Client: The target is a thioredoxin family protein from Bacillales.

Target sequence: MTTPIHLRHKIGQGISPRQFMEGMKRREMKLSSIPNTKEQFRQVYDRFQWDDPEIQRFFAERNERGQLHCLILCTDWCPDVIWNVPVLFRVMEYSRIPTEVLIMEEHLETMDLFLTGGGRAQPIALFLNAATGAVLGQWGARPAYIQNVMDEFKRKHADKQADSYQEQLDQVYTRIGELYHDGNDYRKVMLQELKERFTSFA

Starting nanobody, numbered sequentially along the chain: EVQLVESGGGLVQPGGSLRLSCAASGFTISSFIMSWVRQAPGKGLEWIGRIYMDGSTDYNPSLQSLVTISRDNSKNTLYLQMNSLRAEDTATYYCARSDWWLGAMSYWGQGTTVTVSS

Co-folded model of the target and the binder:
């Protein structure tokens, strides 16, 4: 497909990052070791810090002419959203890129344009030309090294109907939770990946 | 094999009520987030609501006064109660199961059609 996806009609259809954070439900996610999802999200958001001055400087210059807009497809019940969306918010805020959340279930037609291996993984951040609505790039649902845990599982456990399937999947979720909890490593990887996506905009 | 089979659709008069069922097989319904979604003729998918593993529910704000999602774990069946039906509620109604790594609403039923007309 040589024609880019255009989403100008979706700009203005979302909610602000502040509205999303205020509206989050408080839930426990035992397999991901998150006792309170709203508090965990807020902690990641509040404690975000740049650790590479080159990456920080790169993002300071990304939207100087107001040419970019960001749409994030997500819902607050997903563990990946709890860990990754607060970082996305901080990077977009620093870059002065206007950002909206499209609550995923309310925008399924848009979500289905950006599937991950055929599934509706979230979050999906979409980076648009603000004037035309052309999708320039995307990031999601998780840092590649964490996505590899899911990909390894899928390769080893292809039979979704097997009796042990759900038990094995729960172990994968526990492992992913450990990777997110392991200090700041995922944030560093995520920032590098975001820089790569922005560098590759046509 | 994971299967979802919706039933209970049909013709109903405006102002009426209807309860849709979704019989699940191949998995335990209370172990997953389950959703109801509808598609009116010529329209896109519209999310109605979801029920969490603990039984709590969230609804599309535009519909929440008209619908109630419940389940019966002993029958492995999800329900959608709809009240005060209007012509704009004419649609095919689907239930769906979310898998975290496969994505939200990864398994779907074939749908049951509700027509609201006098």
């Amino acid at each position: 497909m040589t024609t880019p996806i255009h989403l100008r009609h979706k700009i203005g259809q979302g909610i602000s990052p502040r509205q999303f954070m205020e509206g989050m439900k408080r839930r426990e996610m035992k397999l991901s070791s998150i006792p309170n999802t709203k508090e965990q999200f807020r902690q990641v958001y509040d404690r975000f810090q740049w650790d590479d001055p080159e990456i920080q400087r790169f993002f300071a210059e990304r939207n100087e002419r107001g040419q970019l807009h960001c749409l994030i497809l997500c819902t607050d019940w997903c563990p990946d959203v709890i860990w990754n969306v607060p970082v996305l918010f901080r990077v977009m805020e620093y870059s002065r890129i206007p950002t909206e959340v499209l609550i995923m279930e309310e925008h399924l037609e848009t979500m289905d344009l950006f599937l991950t291996g055929g599934g509706r993984a979230q979050p999906i951040a979409l980076f648009l030309n603000a004037a035309t609505g052309a999708v320039l790039g995307q990031w999601g649902a998780r840092p590649a090294y964490i996505q590899n845990v899911m990909d390894e599982f899928k390769r080893k456990h292809a039979d979704k109907q097997a009796d042990s399937y759900q038990e094995q999947l729960d172990q994968v979720y526990t492992r992913i939770g450990e990777l997110y909890h392991d200090g700041n490593d995922y944030r560093k990887v995520m920032l590098q990946e975001l820089k790569e996506r922005f560098t590759s905009f046509a | 094999e994971v299967q979802l089979v919706e039933s209970g659709g049909g013709l109903v008069q405006p102002g009426g009520s209807l309860r849709l069922s979704c019989a699940a097989s191949g998995f335990t319904i209370s172990s997953f987030i389950m959703s109801w979604v509808r598609q009116a003729p010529g329209k896109g998918l519209e999310w109605i609501g979801r029920i969490y593993m603990d039984g709590s529910t969230d609804y599309n704000p535009s519909l929440q006064s008209l619908v109630t999602i419940s389940r019966d774990n002993s029958k492995n069946t999800l329900y959608l109660q709809m009240n005060s039906l209007r012509a704009e509620d004419t649609a095919t109604y689907y239930c769906a199961r979310s898998d975290w790594w496969l994505g939200a609403m990864s398994y779907w039923g074939q749908g049951t059609t509700v027509t609201v007309s006098s």

Consultant: All structures and binding outcomes here are computed rather than measured.

Client: Does the L102T variant, in CDR3, weaken or strengthen the binder's association with the target?

Consultant: It is predicted to weaken it greatly. Binder Leu102 makes a backbone-to-backbone hydrogen bond with target Arg120, and with threonine no reliable binding arrangement emerges. Threonine branches right beside the backbone, which may disturb the loop shape behind that bond.

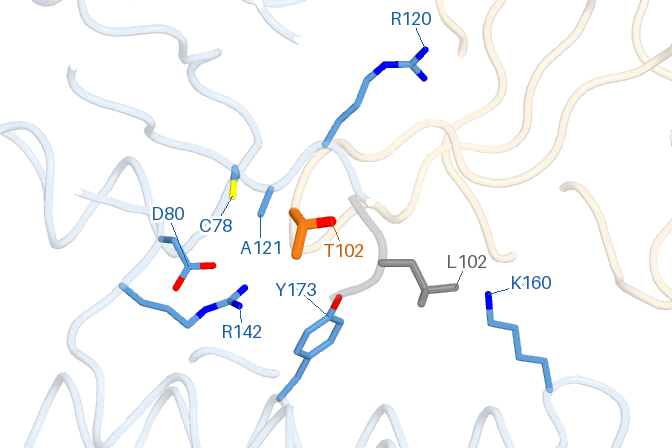
L102T near target Arg120 and Ala121, with the old side chain gray, the new one orange and target residues blue. These views use one predicted model apiece and draw its polar contacts as dashes; the discussion ignores those that don't recur across predictions.

Client: Quick sanity check on I33V in CDR1 together with Y107E in CDR3: gain, loss, or wash?

Consultant: A predicted gain, so this becomes the parent, the design that further edits build on. Binder Tyr107 touches and hydrogen-bonds to target Lys160, whereas glutamate offers that loop lysine an opposite charge and forms a salt bridge. Binder Ile33 rests against target Trp77, which the shorter valine only grazes. Elsewhere, binder Ser98 now meets Trp77, and binder Trp101 gains contact with target Pro79 and a backbone hydrogen bond to target Arg142. The salt bridge is a plausible cause, but this variant cannot separate the two edits.

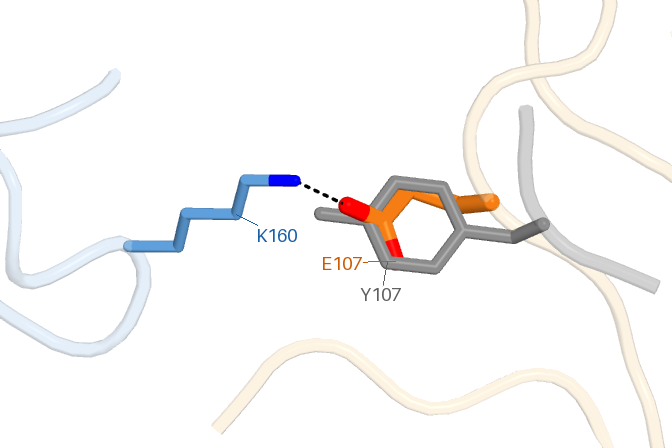
Y107E beside target Lys160.

Client: Weaker or stronger: the binder with M105E in CDR3?

Consultant: Much weaker, by prediction. Binder Met105 lies against Leu108 on a target helix, and its backbone hydrogen-bonds to target Arg120. The variant cannot be placed with confidence, perhaps because a charged group is a poor partner for leucine's greasy surface.

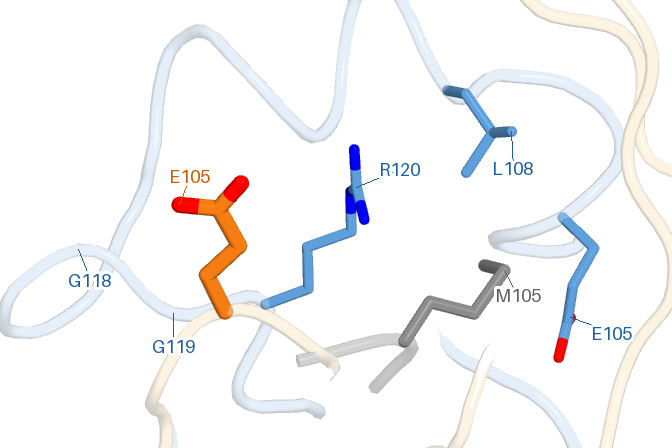
M105E with target Glu105, Leu108 and Arg120.

Client: Rank A104F, also in CDR3, against the parent: which binds more strongly?

Consultant: The parent, by a wide predicted margin. Binder Ala104 nestles against target Trp77 and Met104 while its backbone pairs with that of target Arg120. Phenylalanine yields no dependable complex, and its ring is probably too large for that space.

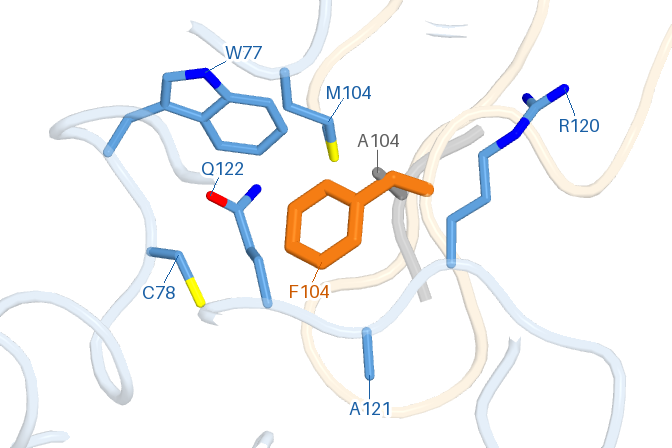
A104F among target Trp77, Met104 and Arg120.

Client: What is the impact of L102Y on binding strength?

Consultant: Predicted binding strength decreases. In the current parent, binder Leu102 touches the target's helical Met150, Lys154 and Leu169. Tyrosine keeps Lys154 but trades the others for target Lys160 and Tyr165, hydrogen-bonding to the latter. Its neighbors shift too: binder Trp100 gains target Asp80 and Ile176, while binder Trp101 loses target Pro79, Asp80 and Arg142. The new contacts apparently fail to repay the lost hydrophobic packing.

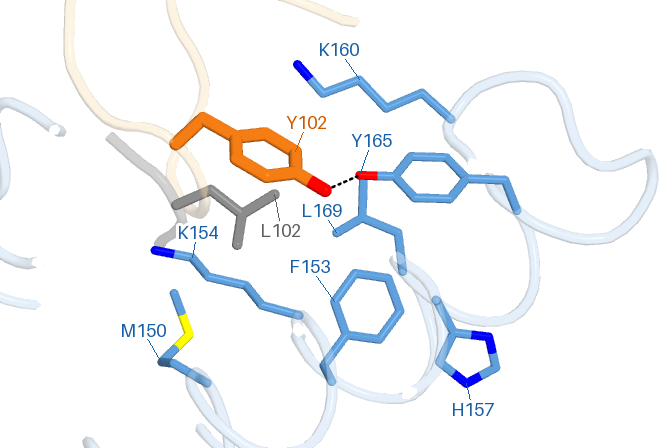
L102Y with target Met150, Lys154, Lys160, Tyr165 and Leu169.

Client: Does R50F, in CDR2, reduce binding to the target?

Consultant: Yes, it is expected to reduce it sharply. Binder Arg50 lies against target Trp77 and forms a salt bridge with target Glu105. With phenylalanine, the binder has no settled position. A ring could in principle still meet the tryptophan, so the missing positive charge is a likely culprit.

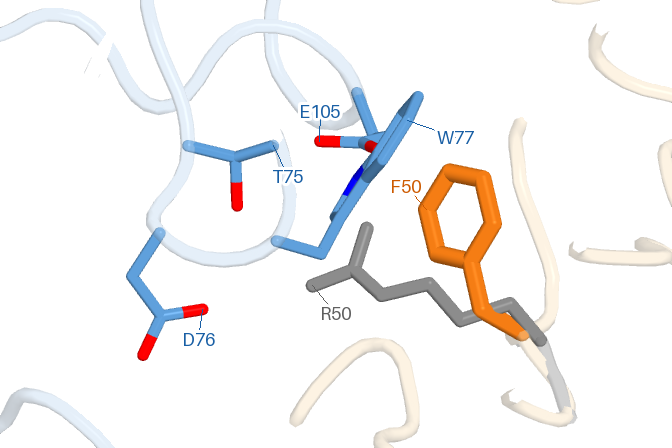
R50F near target Trp77 and Glu105.

Client: Does A104E weaken or strengthen the association?

Consultant: It weakens it severely in the predictions. Binder Ala104's fit against target Trp77 and Met104 gives way to an uncertain complex. Glutamate would bring both extra length and a charge into what looks like a tight, largely nonpolar spot.

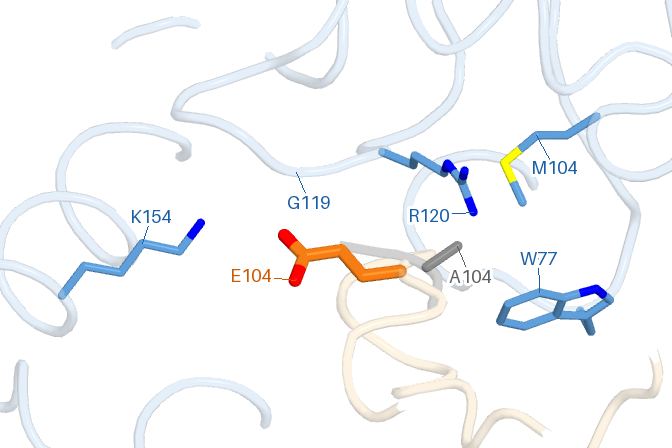
A104E with target Trp77, Met104 and Arg120.

Client: And A104D: gain, loss, or wash?

Consultant: A large computed loss. Again there is no trustworthy placement to compare with alanine's. Aspartate is shorter than glutamate, but it is still bigger than alanine and would probably have to shed water to sit against target Trp77 and Met104.

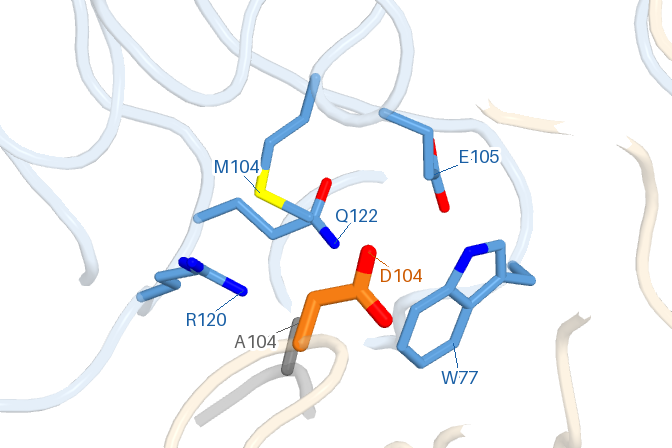
A104D with target Trp77, Met104 and Glu105.

Client: Weaker or stronger: the binder with L102P?

Consultant: Far weaker, as modelled. Binder Leu102 reaches target Met150, Lys154 and Leu169, while the proline variant finds no convincing fit. Proline lacks leucine's reach, restricts the backbone and removes its amide hydrogen, any of which could unsettle CDR3.

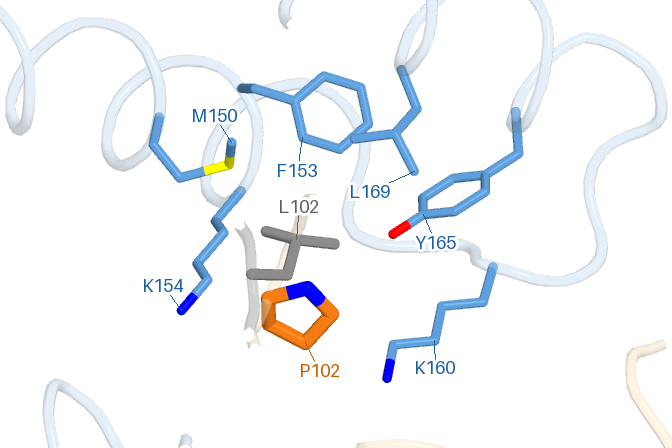
L102P near target Met150, Lys154 and Leu169.

Client: Rank the CDR3 pair W100V and G103Q against the parent: which binds more strongly?

Consultant: The parent is predicted to bind far more strongly. Binder Trp100 touches target Met29, Pro79 and Tyr173, with a backbone hydrogen bond to that tyrosine, and binder Gly103 just brushes target Arg120 and Ala121. The variant's position is unresolved. Valine may cover too little surface, or glutamine may crowd the loop, but the blame cannot be assigned to either alone.

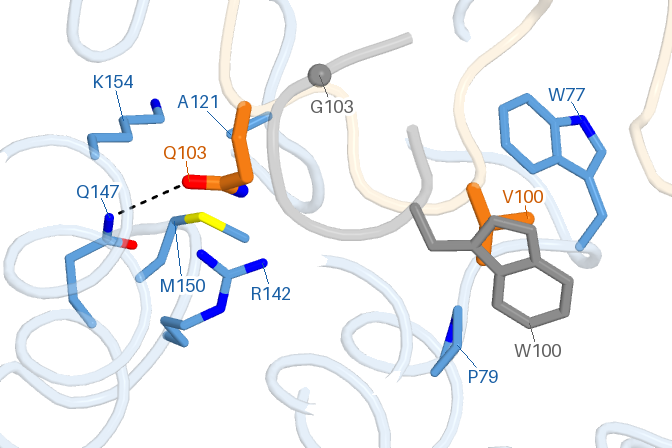
W100V and G103Q with target Trp77, Pro79 and Ala121.

Client: How does W100Y affect binding strength?

Consultant: Predicted binding is about the same, and the parent stays. Tyrosine keeps the contact with target Pro79, gives up Met29 and Tyr173, and picks up Trp77. A different aromatic ring seems able to do a comparable job here.

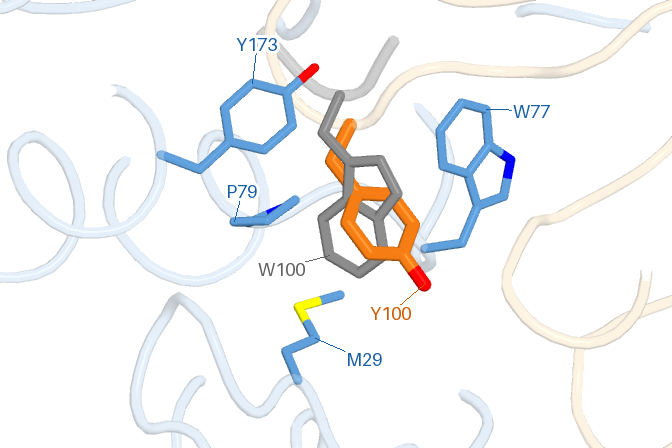
W100Y among target Met29, Trp77, Pro79 and Tyr173.

Client: Does A104I reduce binding?

Consultant: Yes, modelled binding falls. Like alanine, isoleucine touches target Trp77 and Met104 and keeps the backbone bond with Arg120, and binder Met105 even gains contact with target Glu105. No lost contact explains the drop, though the added bulk may strain the fit.

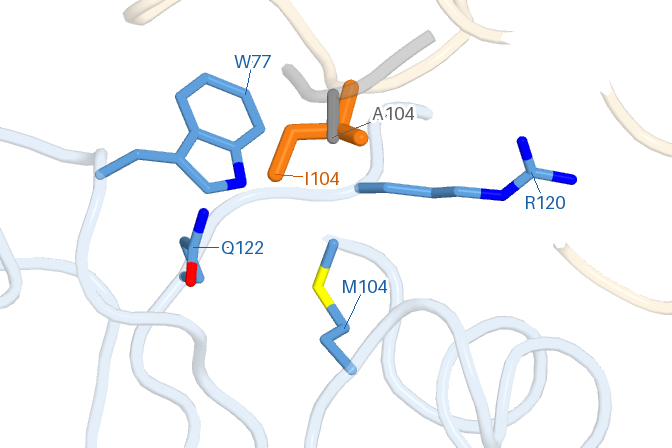
A104I beside target Trp77, Met104 and Arg120.

Client: Does S98D, in CDR3, weaken or strengthen the association?

Consultant: It is computed to weaken it a great deal. Binder Ser98 sits against target Trp77, and aspartate leaves no clear binding geometry. A negative charge may be unwelcome beside that ring, especially with target Glu105 in the vicinity.

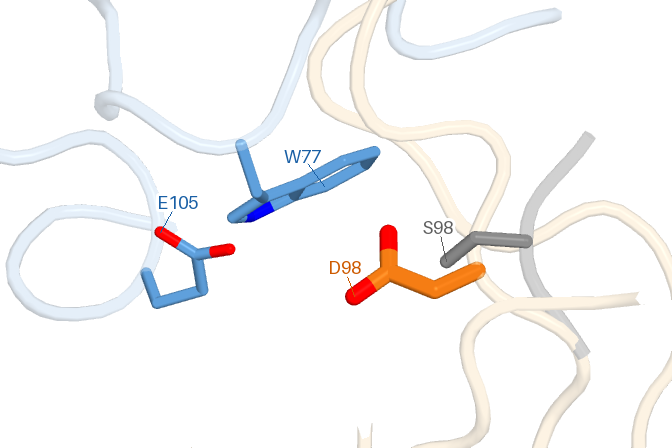
S98D near target Trp77 and Glu105.

Client: Quick check on M53Q in CDR2: gain, loss, or wash?

Consultant: A gain in predicted binding, and this variant becomes the parent. Neither methionine nor glutamine at binder position 53 keeps up any contact with the target, so contacts don't explain it. An indirect effect on the loop carrying binder Arg50 and Tyr52 is possible, but that is conjecture.

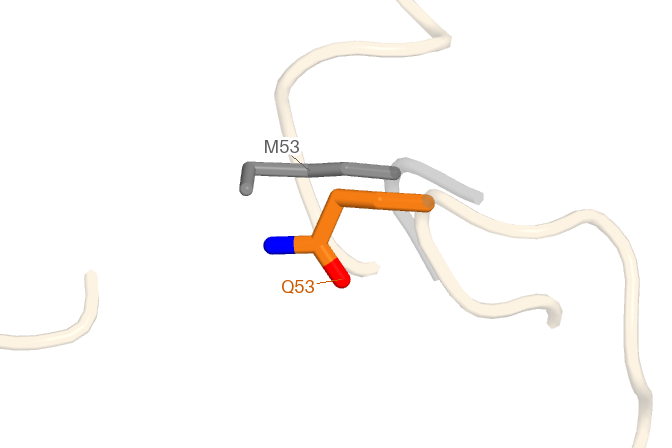
M53Q, with no target residue close enough to be drawn.

Client: Weaker or stronger: the binder with V33I, which restores the starting residue?

Consultant: Stronger, by prediction, and it is carried forward as the parent. Both side chains touch target Trp77 in this comparison, but isoleucine's extra carbon may fit the ring more snugly. This also suggests that Y107E drove the earlier paired gain, although it was never tried alone.

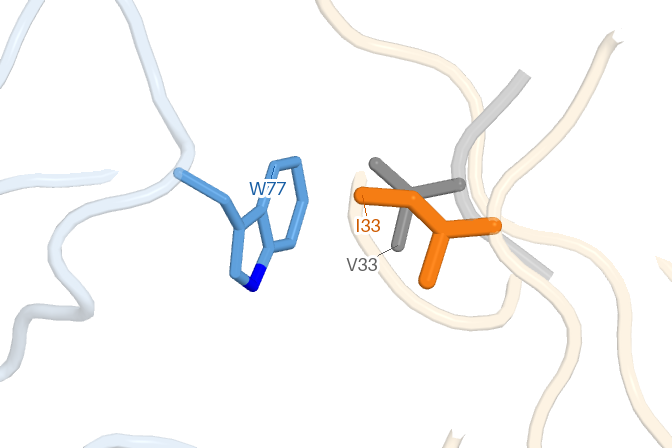
V33I beside target Trp77.

Client: Rank Y52L, in CDR2, against the parent: which binds more strongly?

Consultant: The parent is expected to. Binder Tyr52 touches target Arg27 and Trp77 and hydrogen-bonds to the arginine. Leucine retains only the packing against Arg27. Binder Asp58 gains a salt bridge to Arg27, but binder Arg50 also ends up close to that like charge. Tyrosine's ring and hydroxyl seem better suited to serving both target residues at once.

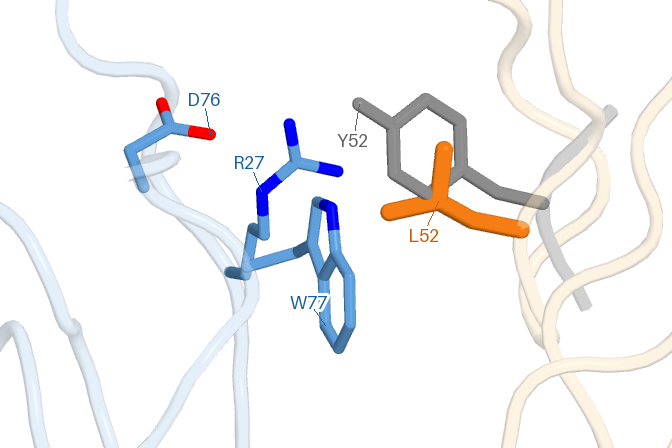
Y52L with target Arg27, Asp76 and Trp77.

Client: What does A104L do to binding strength?

Consultant: Computed binding strength drops steeply. Leucine keeps alanine's contacts with target Trp77 and Met104 and adds packing against target Glu105 and Arg120. The backbone pairing with Arg120 survives, but a further backbone hydrogen bond to that residue is lost. Touching more of the target probably reflects crowding here.

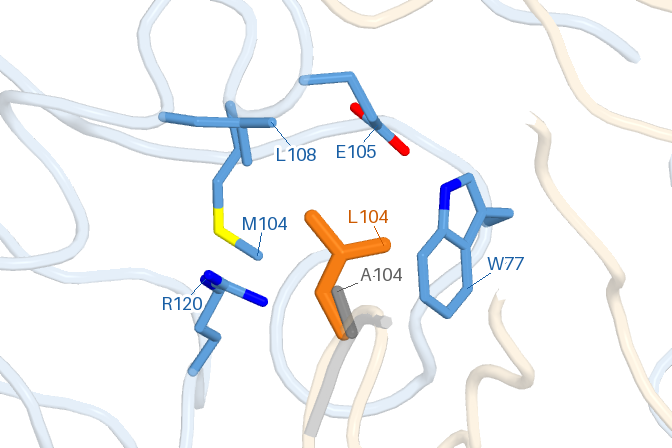
A104L among target Trp77, Met104, Glu105 and Arg120.

Client: Does A104E reduce binding when made in the current parent?

Consultant: Yes, the predicted reduction is again large. Binder Ala104 fits against target Trp77 and Met104 and bonds through its backbone to Arg120, while glutamate gives no credible complex. Having Gln53 and Ile33 in the binder apparently does nothing to make room for it.

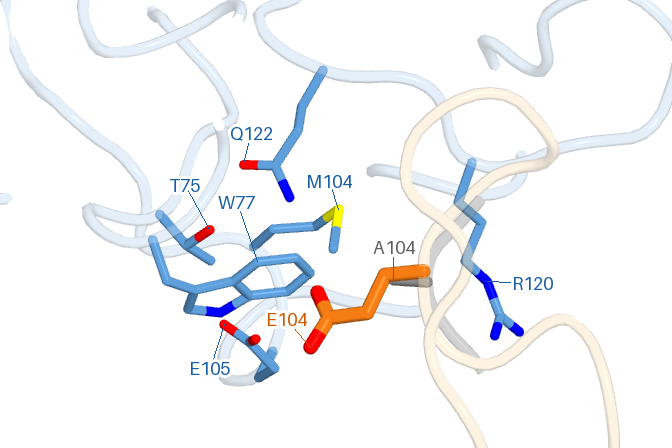
A104E near target Trp77, Met104, Glu105 and Arg120.

Client: Which design ranks highest overall?

Consultant: The one carrying M53Q and Y107E, with isoleucine back at position 33. It is predicted to bind far better than the start, and its interface is modelled with confidence.

Its sequence: EVQLVESGGGLVQPGGSLRLSCAASGFTISSFIMSWVRQAPGKGLEWIGRIYQDGSTDYNPSLQSLVTISRDNSKNTLYLQMNSLRAEDTATYYCARSDWWLGAMSEWGQGTTVTVSS

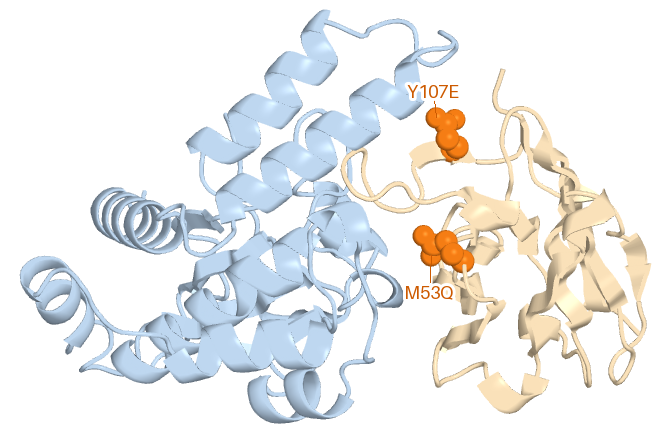
The whole final complex, with the target pale blue, the binder pale orange and the side chains changed by M53Q and Y107E as orange spheres.

Client: So what does this target want from a binder?

Consultant: The predictions favor a close fit around target Trp77, supplied by binder Ile33, Arg50, Tyr52 and Ala104. Isoleucine is preferred to valine at 33, and tyrosine, which also hydrogen-bonds to target Arg27, to leucine at 52. Position 104 should stay small, with its backbone paired to target Arg120. Every larger replacement tried ranks lower, whether charged or nonpolar.

They also favor hydrophobic side chains in CDR3. In the best design, binder Trp100 covers target Pro79 and Tyr173, binder Trp101 lies on the helical surface around target Met150, Phe153 and Leu169, and binder Met105 meets target Leu108. Tyrosine is tolerated at 100, while leucine outranks threonine, tyrosine and proline at 102.

Charges appear to help where they have a partner: binder Arg50 with target Glu105, binder Asp58 with target Lys25, and binder Glu107 with target Lys160. Glutamine is favored at 53 for reasons the contacts don't reveal. The predictions argue against acidic residues at binder positions 98, 104 and 105, added bulk at 104, and giving up the arginine at 50.